Biochemist: The target is a DUF3343 domain-containing protein from Eubacteriales: MKNPSLMIFRSVTYAQRAGRALEKQGITTYMLRSQAILGGGSCSYALKVEPKQLERSLEILRQCQISVNGVYVLDRWGHYQKAQ

The starting antibody Fv, numbered sequentially along each chain, is: VH: EVQLVESGPALVKPTQTLTLTCSFSGFSLSTSGVIVSWIRQPPGKALEWLALIPSTDNPDYITYSSSLKTRLTISKDTSKSQVVLTMTNMDPVDTATYYCARSLATDDEPPQGFDLWGRGTLVTVSS VL: QPVLTQPPSASGTPGQRVTISCSGSSSNVDITYASWYQQVPGTAPKLLIYGDDDRPSGVPDRFSGSKSATSASLAISGLQSEDEADYYCAAFFFTNPPIWVFGGGTKLTVL

Computed backbone of the complex, before any changes:
Amino acid sequence: MKNPSLMIFRSVTYAQRAGRALEKQGITTYMLRSQAILGGGSCSYALKVEPKQLERSLEILRQCQISVNGVYVLDRWGHYQKAQ
Amino acid sequence: EVQLVESGPALVKPTQTLTLTCSFSGFSLSTSGVIVSWIRQPPGKALEWLALIPSTDNPDYITYSSSLKTRLTISKDTSKSQVVLTMTNMDPVDTATYYCARSLATDDEPPQGFDLWGRGTLVTVSS
Amino acid sequence: QPVLTQPPSASGTPGQRVTISCSGSSSNVDITYASWYQQVPGTAPKLLIYGDDDRPSGVPDRFSGSKSATSASLAISGLQSEDEADYYCAAFFFTNPPIWVFGGGTKLTVL
Repeated sequence: MKNPSLMIFRSVTYAQRAGRALEKQGITTYMLRSQAILGGGSCSYALKVEPKQLERSLEILRQCQISVNGVYVLDRWGHYQKAQ
Repeated sequence: EVQLVESGPALVKPTQTLTLTCSFSGFSLSTSGVIVSWIRQPPGKALEWLALIPSTDNPDYITYSSSLKTRLTISKDTSKSQVVLTMTNMDPVDTATYYCARSLATDDEPPQGFDLWGRGTLVTVSS
Repeated sequence: QPVLTQPPSASGTPGQRVTISCSGSSSNVDITYASWYQQVPGTAPKLLIYGDDDRPSGVPDRFSGSKSATSASLAISGLQSEDEADYYCAAFFFTNPPIWVFGGGTKLTVL
């Protein structure tokens, strides 16, 4: 997966539910702890998704009523920027 | 012809500050997506990335190796086609060949490798 | 900080195929955009492979790259005596801040 976008979740349970909902719609995701990429003091869970699938992923999760705590997009310099 | 050339002292005493200059031609740091890095190699040892500075003027995009961050400063002078690295508190273990190298970001993608290298400059740290 | 691990040495005979591996140290940080460099002793590194599997102009097609999520591989087919050199992998890790990491290097001997 090149240049993945990140969706942040409050717990592993929410991330797992989101991953399953997206996989059912043919969207591949990979889970990781957000600290591994974003750093910081807060330990959260993230799903990686292809950038062109990000908007569709957010819409699917909204329709499934699965809350997303943050969204990060990789810029051309290799830095993740908060998008939501 | 597109090239980079490193210059600086061949010999530095322990505790002194090293200043290295990368001079380049055939491309400009004002060109979108250009990034210049410094990379060193101790004799007989592996390559080690040190720092990068991109064409954007936003200082948040300057990055350093985590282990050396407190000792390194990278800056640029776009009008002179130069990038400068300073490294404080030099020690004999810092003896290495120092390279500058270019990488290129596209409009949408981060850089994918170093496509252009200088020939390197050997810096020996010895009393 | 991520680490890229390479075997310290590899060998082959002329005409054979040799592979050199490059493995990431952490399951939580993927290798994205692996690149490979050839270094003949006493010279600067030369880019062989960028973006996991792309060759710059002038690099023979007997050099090829591949990648999985946590590892990269350089393959050299039709091995030649001039391929005897050191080989380095590198990756740009999108950590905060993002950093370049080089592998430890592999000395390739042509027997």

Structural biologist: Every structure and every effect on binding here is a model's prediction, not a measurement.

Biochemist: How does the heavy-chain mutant H:P54Y bind compared with the starting baseline?

Structural biologist: Far more weakly, by prediction. H:Pro54 in CDR-H2 rests against the target's Trp77, and with tyrosine the complex cannot be placed reliably. The larger ring may not fit, or the loop may need proline's rigidity.

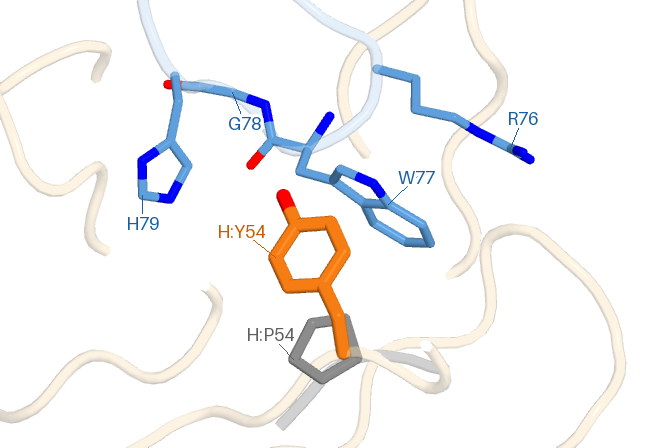
H:P54Y is overlaid on the baseline pose near target Arg76 to His79, with the old side chain gray, the new one orange and target residues blue. The close-ups each come from a single predicted structure, whose polar contacts are dashed; the text goes by what most predictions agree on, which may be fewer bonds.

Biochemist: How would binding shift with H:Y61P, H:D107N and, on the light chain, L:Y33L?

Structural biologist: It would likely weaken sharply, and no dependable pose emerges. In the baseline, H:Tyr61 hydrogen-bonds to target Asp75 and Gln81 and lies against Trp77 and His79. L:Tyr33 hydrogen-bonds to target Asn3, while H:Asp107 only grazes Arg76. Losing the tyrosines could explain it, but the substitutions can't be separated.

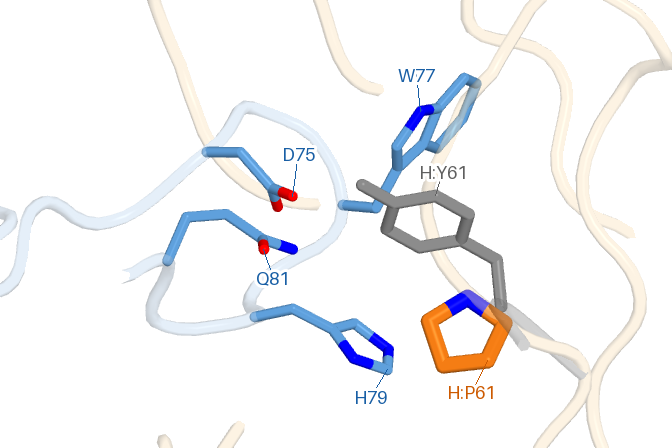
H:Y61P is overlaid on the baseline pose beside target Asp75, Trp77, His79 and Gln81.

Biochemist: Does the binder attach better after H:G33V?

Structural biologist: No, it is predicted to attach less well. H:Gly33 in CDR-H1 hardly reaches target Arg76 and Trp77. Valine presses against both, but Arg76 loses its hydrogen bonds to H:Ser32 and the backbones of H:Ala105 and H:Thr106. The added bulk seems to disrupt that network.

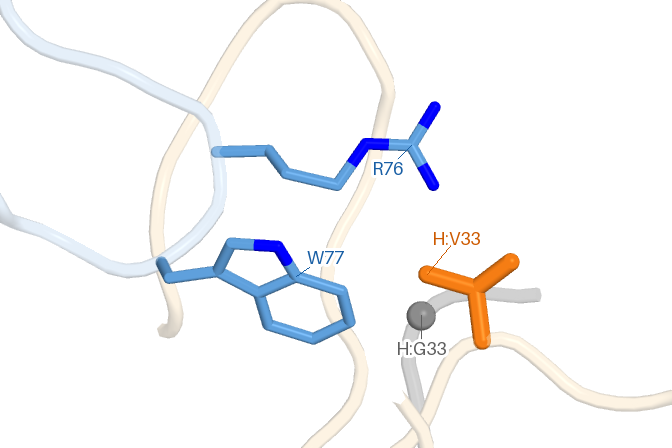
H:G33V is shown with target Arg76 and Trp77.

Biochemist: With H:G33R, should we expect improvement?

Structural biologist: No, expect a steep decline, with no trustworthy pose. Together with valine, this suggests little room for a side chain here, and arginine also brings positive charge toward target Arg76.

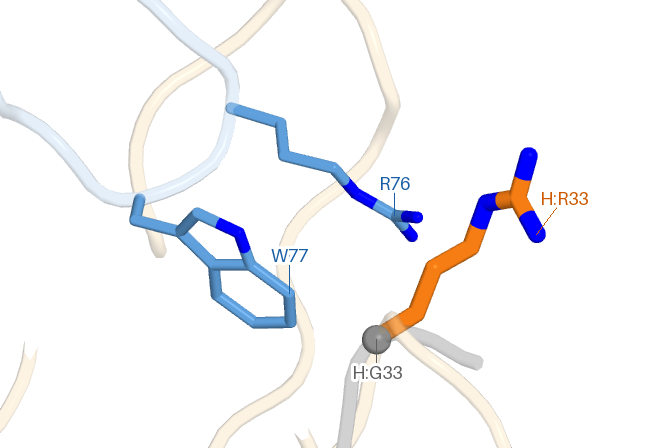
H:G33R is overlaid on the baseline pose by target Arg76 and Trp77.

Biochemist: What does L:F92R do to the interaction?

Structural biologist: Nothing notable in the prediction, so we keep the baseline. L:Phe92 in CDR-L3 only brushes target Trp77 and Gly78. Arginine hydrogen-bonds to the Trp77 backbone, and the L:Gly51 backbone gains a bond to target Lys2. These contacts don't explain the lack of change.

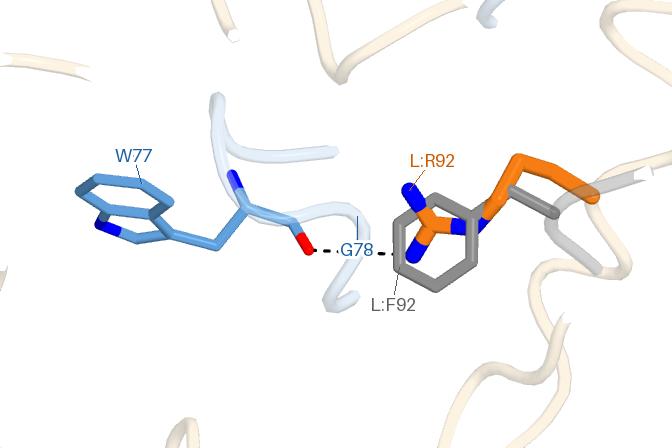
L:F92R is shown with target Trp77 and Gly78.

Biochemist: Is it correct that H:E109N outperforms the baseline?

Structural biologist: Correct, as predicted, and it becomes the baseline. H:Glu109 in CDR-H3 makes only glancing contact with target Asn3 and Arg76, whereas asparagine hydrogen-bonds to Asn3. A short, neutral amide can both donate and accept hydrogen bonds, which probably suits that partner.

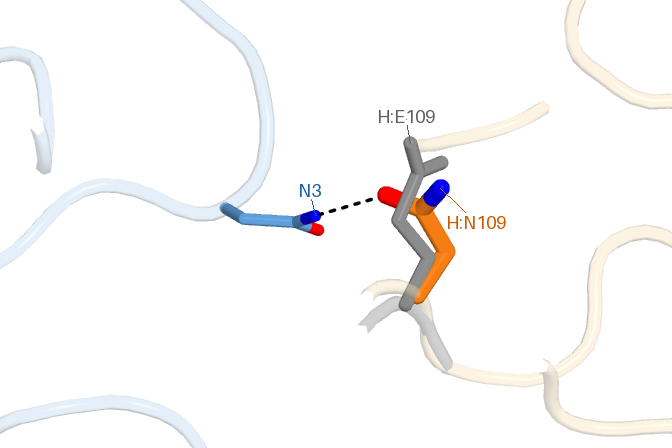
H:E109N is shown with target Asn3.

Biochemist: How does a mutant with H:S32Y, L:D30E and L:F94W compare?

Structural biologist: It is modelled to bind far more weakly, without a credible pose. In the baseline, H:Ser32 hydrogen-bonds to target Arg76, L:Asp30 forms a salt bridge with Lys48, and L:Phe94 sits on Leu74 and Gly78. Every replacement is larger, so crowding is plausible, though I can't say where.

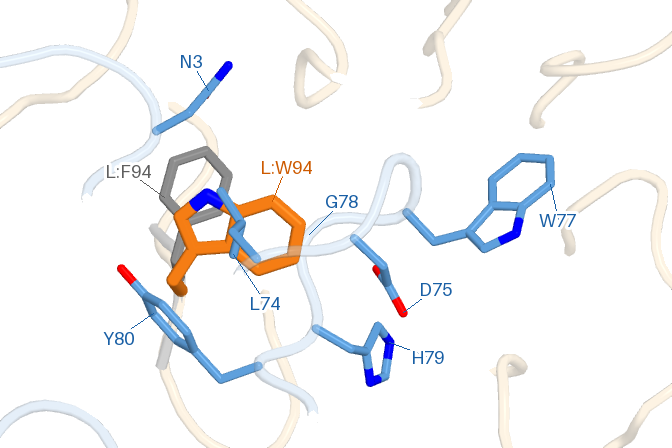
L:F94W is overlaid on the baseline pose near target Asn3, Leu74, Gly78 and Tyr80.

Biochemist: How would binding shift with H:D60N, L:D54K and L:F94Y?

Structural biologist: It would probably strengthen, and all three substitutions carry forward. L:Tyr94 keeps the ring contacts with target Leu74 and Gly78 and adds a hydrogen bond to Asn3, which L:Tyr33 lets go. H:60 stays marginal at target His79, L:54 stays clear of the target, and L:Lys67 ends up near the like-charged Lys2. The new hydroxyl is a plausible contributor, but it isn't tested alone.

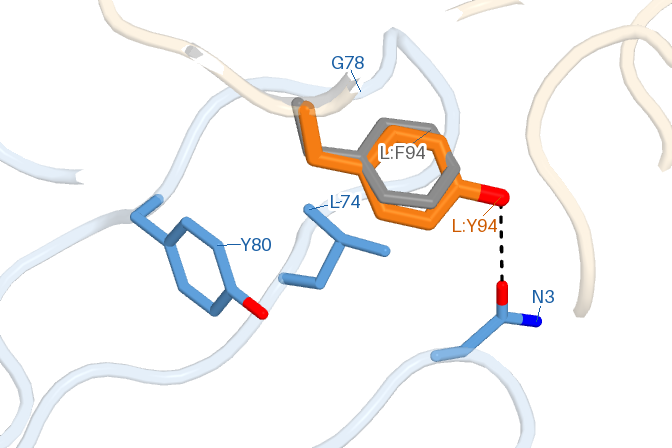
L:F94Y is shown with target Asn3, Leu74, Gly78 and Tyr80.

Biochemist: Does it attach better after H:T106S, L:N28I, L:Y94D and L:P98F?

Structural biologist: No, far less well in the model. L:Asp94 gives up the tyrosine's contacts with target Asn3, Leu74 and Gly78, and H:Ser106 loses the backbone bond to Arg76. L:Phe98 now lies on Leu74 and Tyr80 but leaves His79, L:Ile28 still meets Ala36, and L:Tyr33 regains Asn3. I suspect the losses outweigh these replacements, since aspartate is a poor partner for a nonpolar patch.

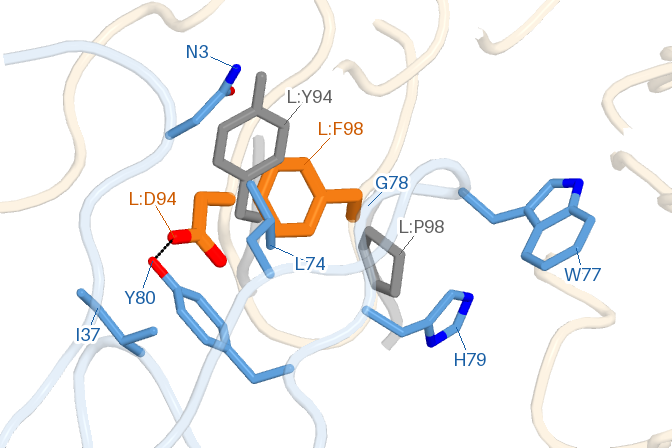
L:Y94D and L:P98F are shown with target Asn3, Leu74, Gly78, His79 and Tyr80.

Biochemist: Should we expect improvement from H:T56M, H:Y61H, L:N28I and L:T32Y?

Structural biologist: No, expect a decline. H:His61 keeps the hydrogen bond to target Asp75 but loses Gln81, perhaps because it is shorter than tyrosine. L:Ile28 drifts off target Ala36 this time. H:56 still leans on Trp77, and L:32 still skims Lys2. Either loss could contribute.

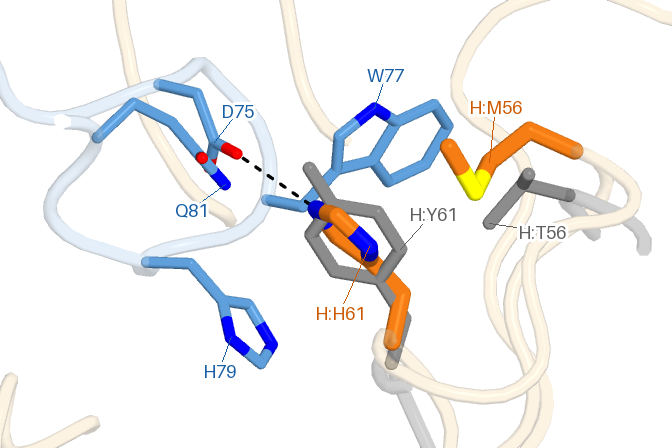
H:Y61H and H:T56M are shown with target Asp75, Trp77, His79 and Gln81.

Biochemist: What do H:S32K, H:A105I, H:D108Y and L:D52N do to the interaction?

Structural biologist: They loosen it greatly in the prediction, and the pose becomes uncertain. Lysine could repel target Arg76, and isoleucine may crowd Trp77 where H:Ala105 fits. Neutralizing L:Asp52 removes the charge behind its salt bridge with target Lys2, while H:Asp108 has only a faint Asn3 contact to lose. No single cause is isolated.

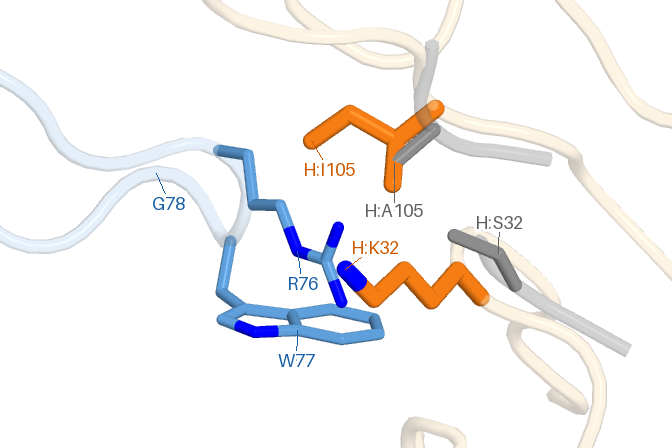
H:A105I and H:S32K are overlaid on the baseline pose by target Arg76, Trp77 and Gly78.

Biochemist: Does a mutant with H:T56P, L:N28D and L:D30G outperform the baseline?

Structural biologist: It is predicted to underperform badly, with no convincing pose. Glycine cannot make L:Asp30's salt bridge to target Lys48, L:Asp28 puts charge beside the nonpolar Ala36, and proline might distort CDR-H2 next to Trp77. Any of these could matter.

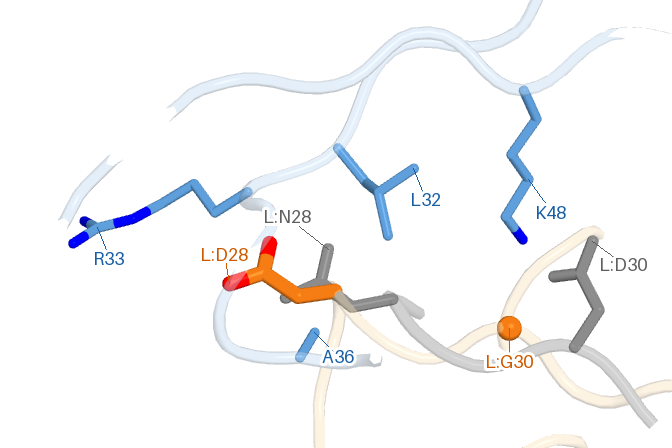
L:N28D and L:D30G are overlaid on the baseline pose near target Leu32, Arg33, Ala36 and Lys48.

Biochemist: How does L:F92L bind by comparison?

Structural biologist: About as the baseline does, by prediction, so the baseline stays. Leucine, like phenylalanine, scarcely meets target Trp77, though H:Pro110 gains contact with it. With arginine also tolerated, this position seems undemanding.

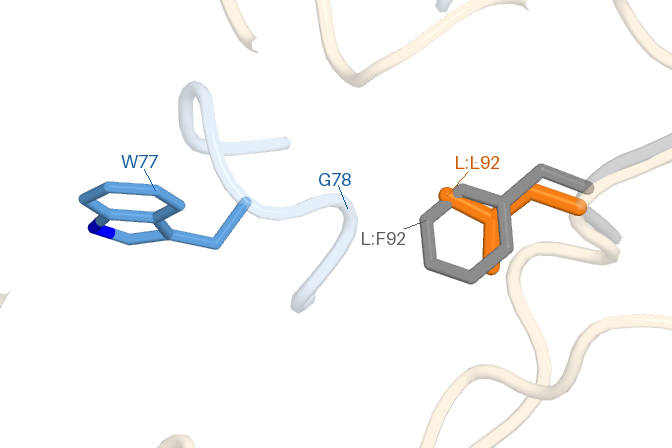
L:F92L is shown with target Trp77 and Gly78.

Biochemist: How would binding shift with H:S32D, L:V29L, L:F92L and L:I99T?

Structural biologist: It would probably strengthen, making this the new baseline. H:Asp32 turns serine's hydrogen bond with target Arg76 into a salt bridge, although H:Asp107 loses its own bridge there. L:Leu29 leaves target Ala36 and L:Asn96 leaves Leu38, while L:Ile31 settles against Pro4 and Ile37 and bonds backbone to backbone with Asn3. L:Leu92 stays peripheral, and L:99 makes no lasting contact either way. The charge pairing or the repacked CDR-L1 could account for the gain.

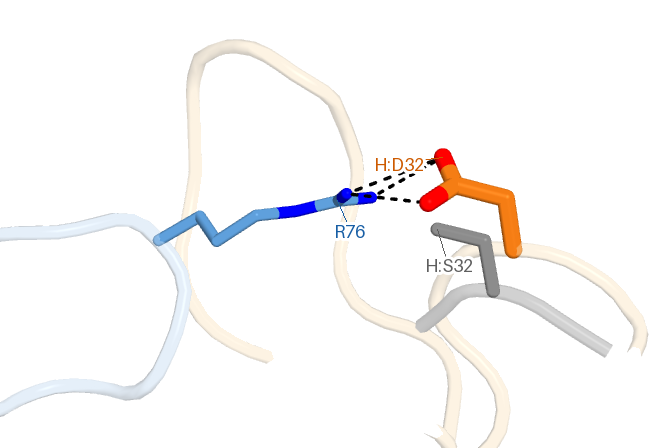
H:S32D is shown with target Arg76.

Biochemist: Does it attach better after H:Y61N, H:D107T and L:Y33W?

Structural biologist: No, it is expected to attach less well. H:Asn61 keeps target Trp77 but loses Asp75, His79 and Gln81, and H:107 remains marginal at Arg76. L:Trp33 stays on Lys2 and bonds to Asn3. L:Ile31 loses its new contacts, while L:Asn28 and L:Asn96 return to the helix spanning target Ala36 to Leu38. Every mutant replacing H:Tyr61 declines, which suggests it matters, though it never changes alone.

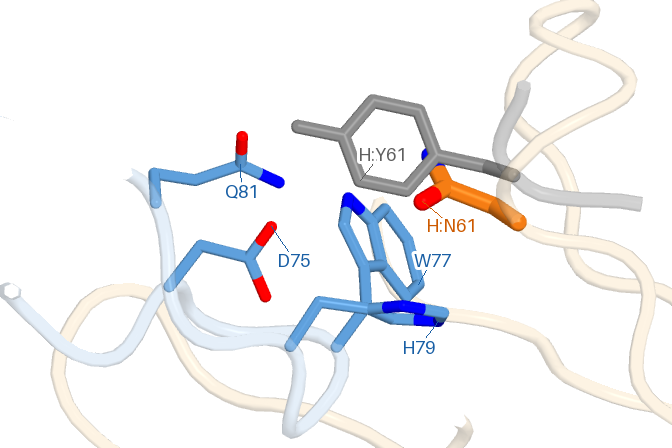
H:Y61N is shown with target Asp75, Trp77, His79 and Gln81.

Biochemist: Which design is best overall?

Structural biologist: The one carrying H:S32D, H:D60N, H:E109N, L:V29L, L:D54K, L:F92L, L:F94Y and L:I99T. It is predicted to bind far better than the start, with a confidently modelled interface: VH: EVQLVESGPALVKPTQTLTLTCSFSGFSLSTDGVIVSWIRQPPGKALEWLALIPSTDNPNYITYSSSLKTRLTISKDTSKSQVVLTMTNMDPVDTATYYCARSLATDDNPPQGFDLWGRGTLVTVSS VL: QPVLTQPPSASGTPGQRVTISCSGSSSNLDITYASWYQQVPGTAPKLLIYGDDKRPSGVPDRFSGSKSATSASLAISGLQSEDEADYYCAALFYTNPPTWVFGGGTKLTVL

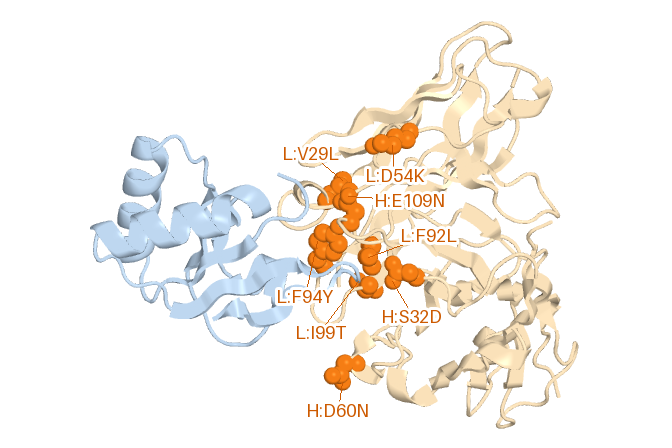
The whole final complex shows the target in pale blue and the binder in pale orange, with side chains that differ from the start as orange spheres.

Biochemist: What does this target want from a binder?

Structural biologist: The predictions favor a close fit around its Arg76 and Trp77 loop. Arg76 takes a short acidic side chain at H:32 and backbone bonds from H:Ala105 and H:Thr106. Trp77 sits against the compact H:Ile35, H:Pro54, H:Thr56 and H:Ala105, with H:Tyr61 also reaching Asp75, His79 and Gln81. The target's Leu74 and Gly78 suit rings such as L:Tyr94 and H:Pro110, with L:Pro98 covering Gly78 and His79.

Target Asn3 favors neutral hydrogen-bonding partners: H:Asn109, L:Tyr94 and the backbone of L:Ile31. Target Lys2 and Lys48 pair with aspartates at L:52 and L:30.

The clearest things to avoid are added bulk at H:Gly33 and a large ring at H:Pro54, since those substitutions are tested alone. The combined mutants also caution against positive charge near Arg76, replacing H:Tyr61, losing the ring at L:94 or removing those aspartates. L:92 appears to leave room for choice.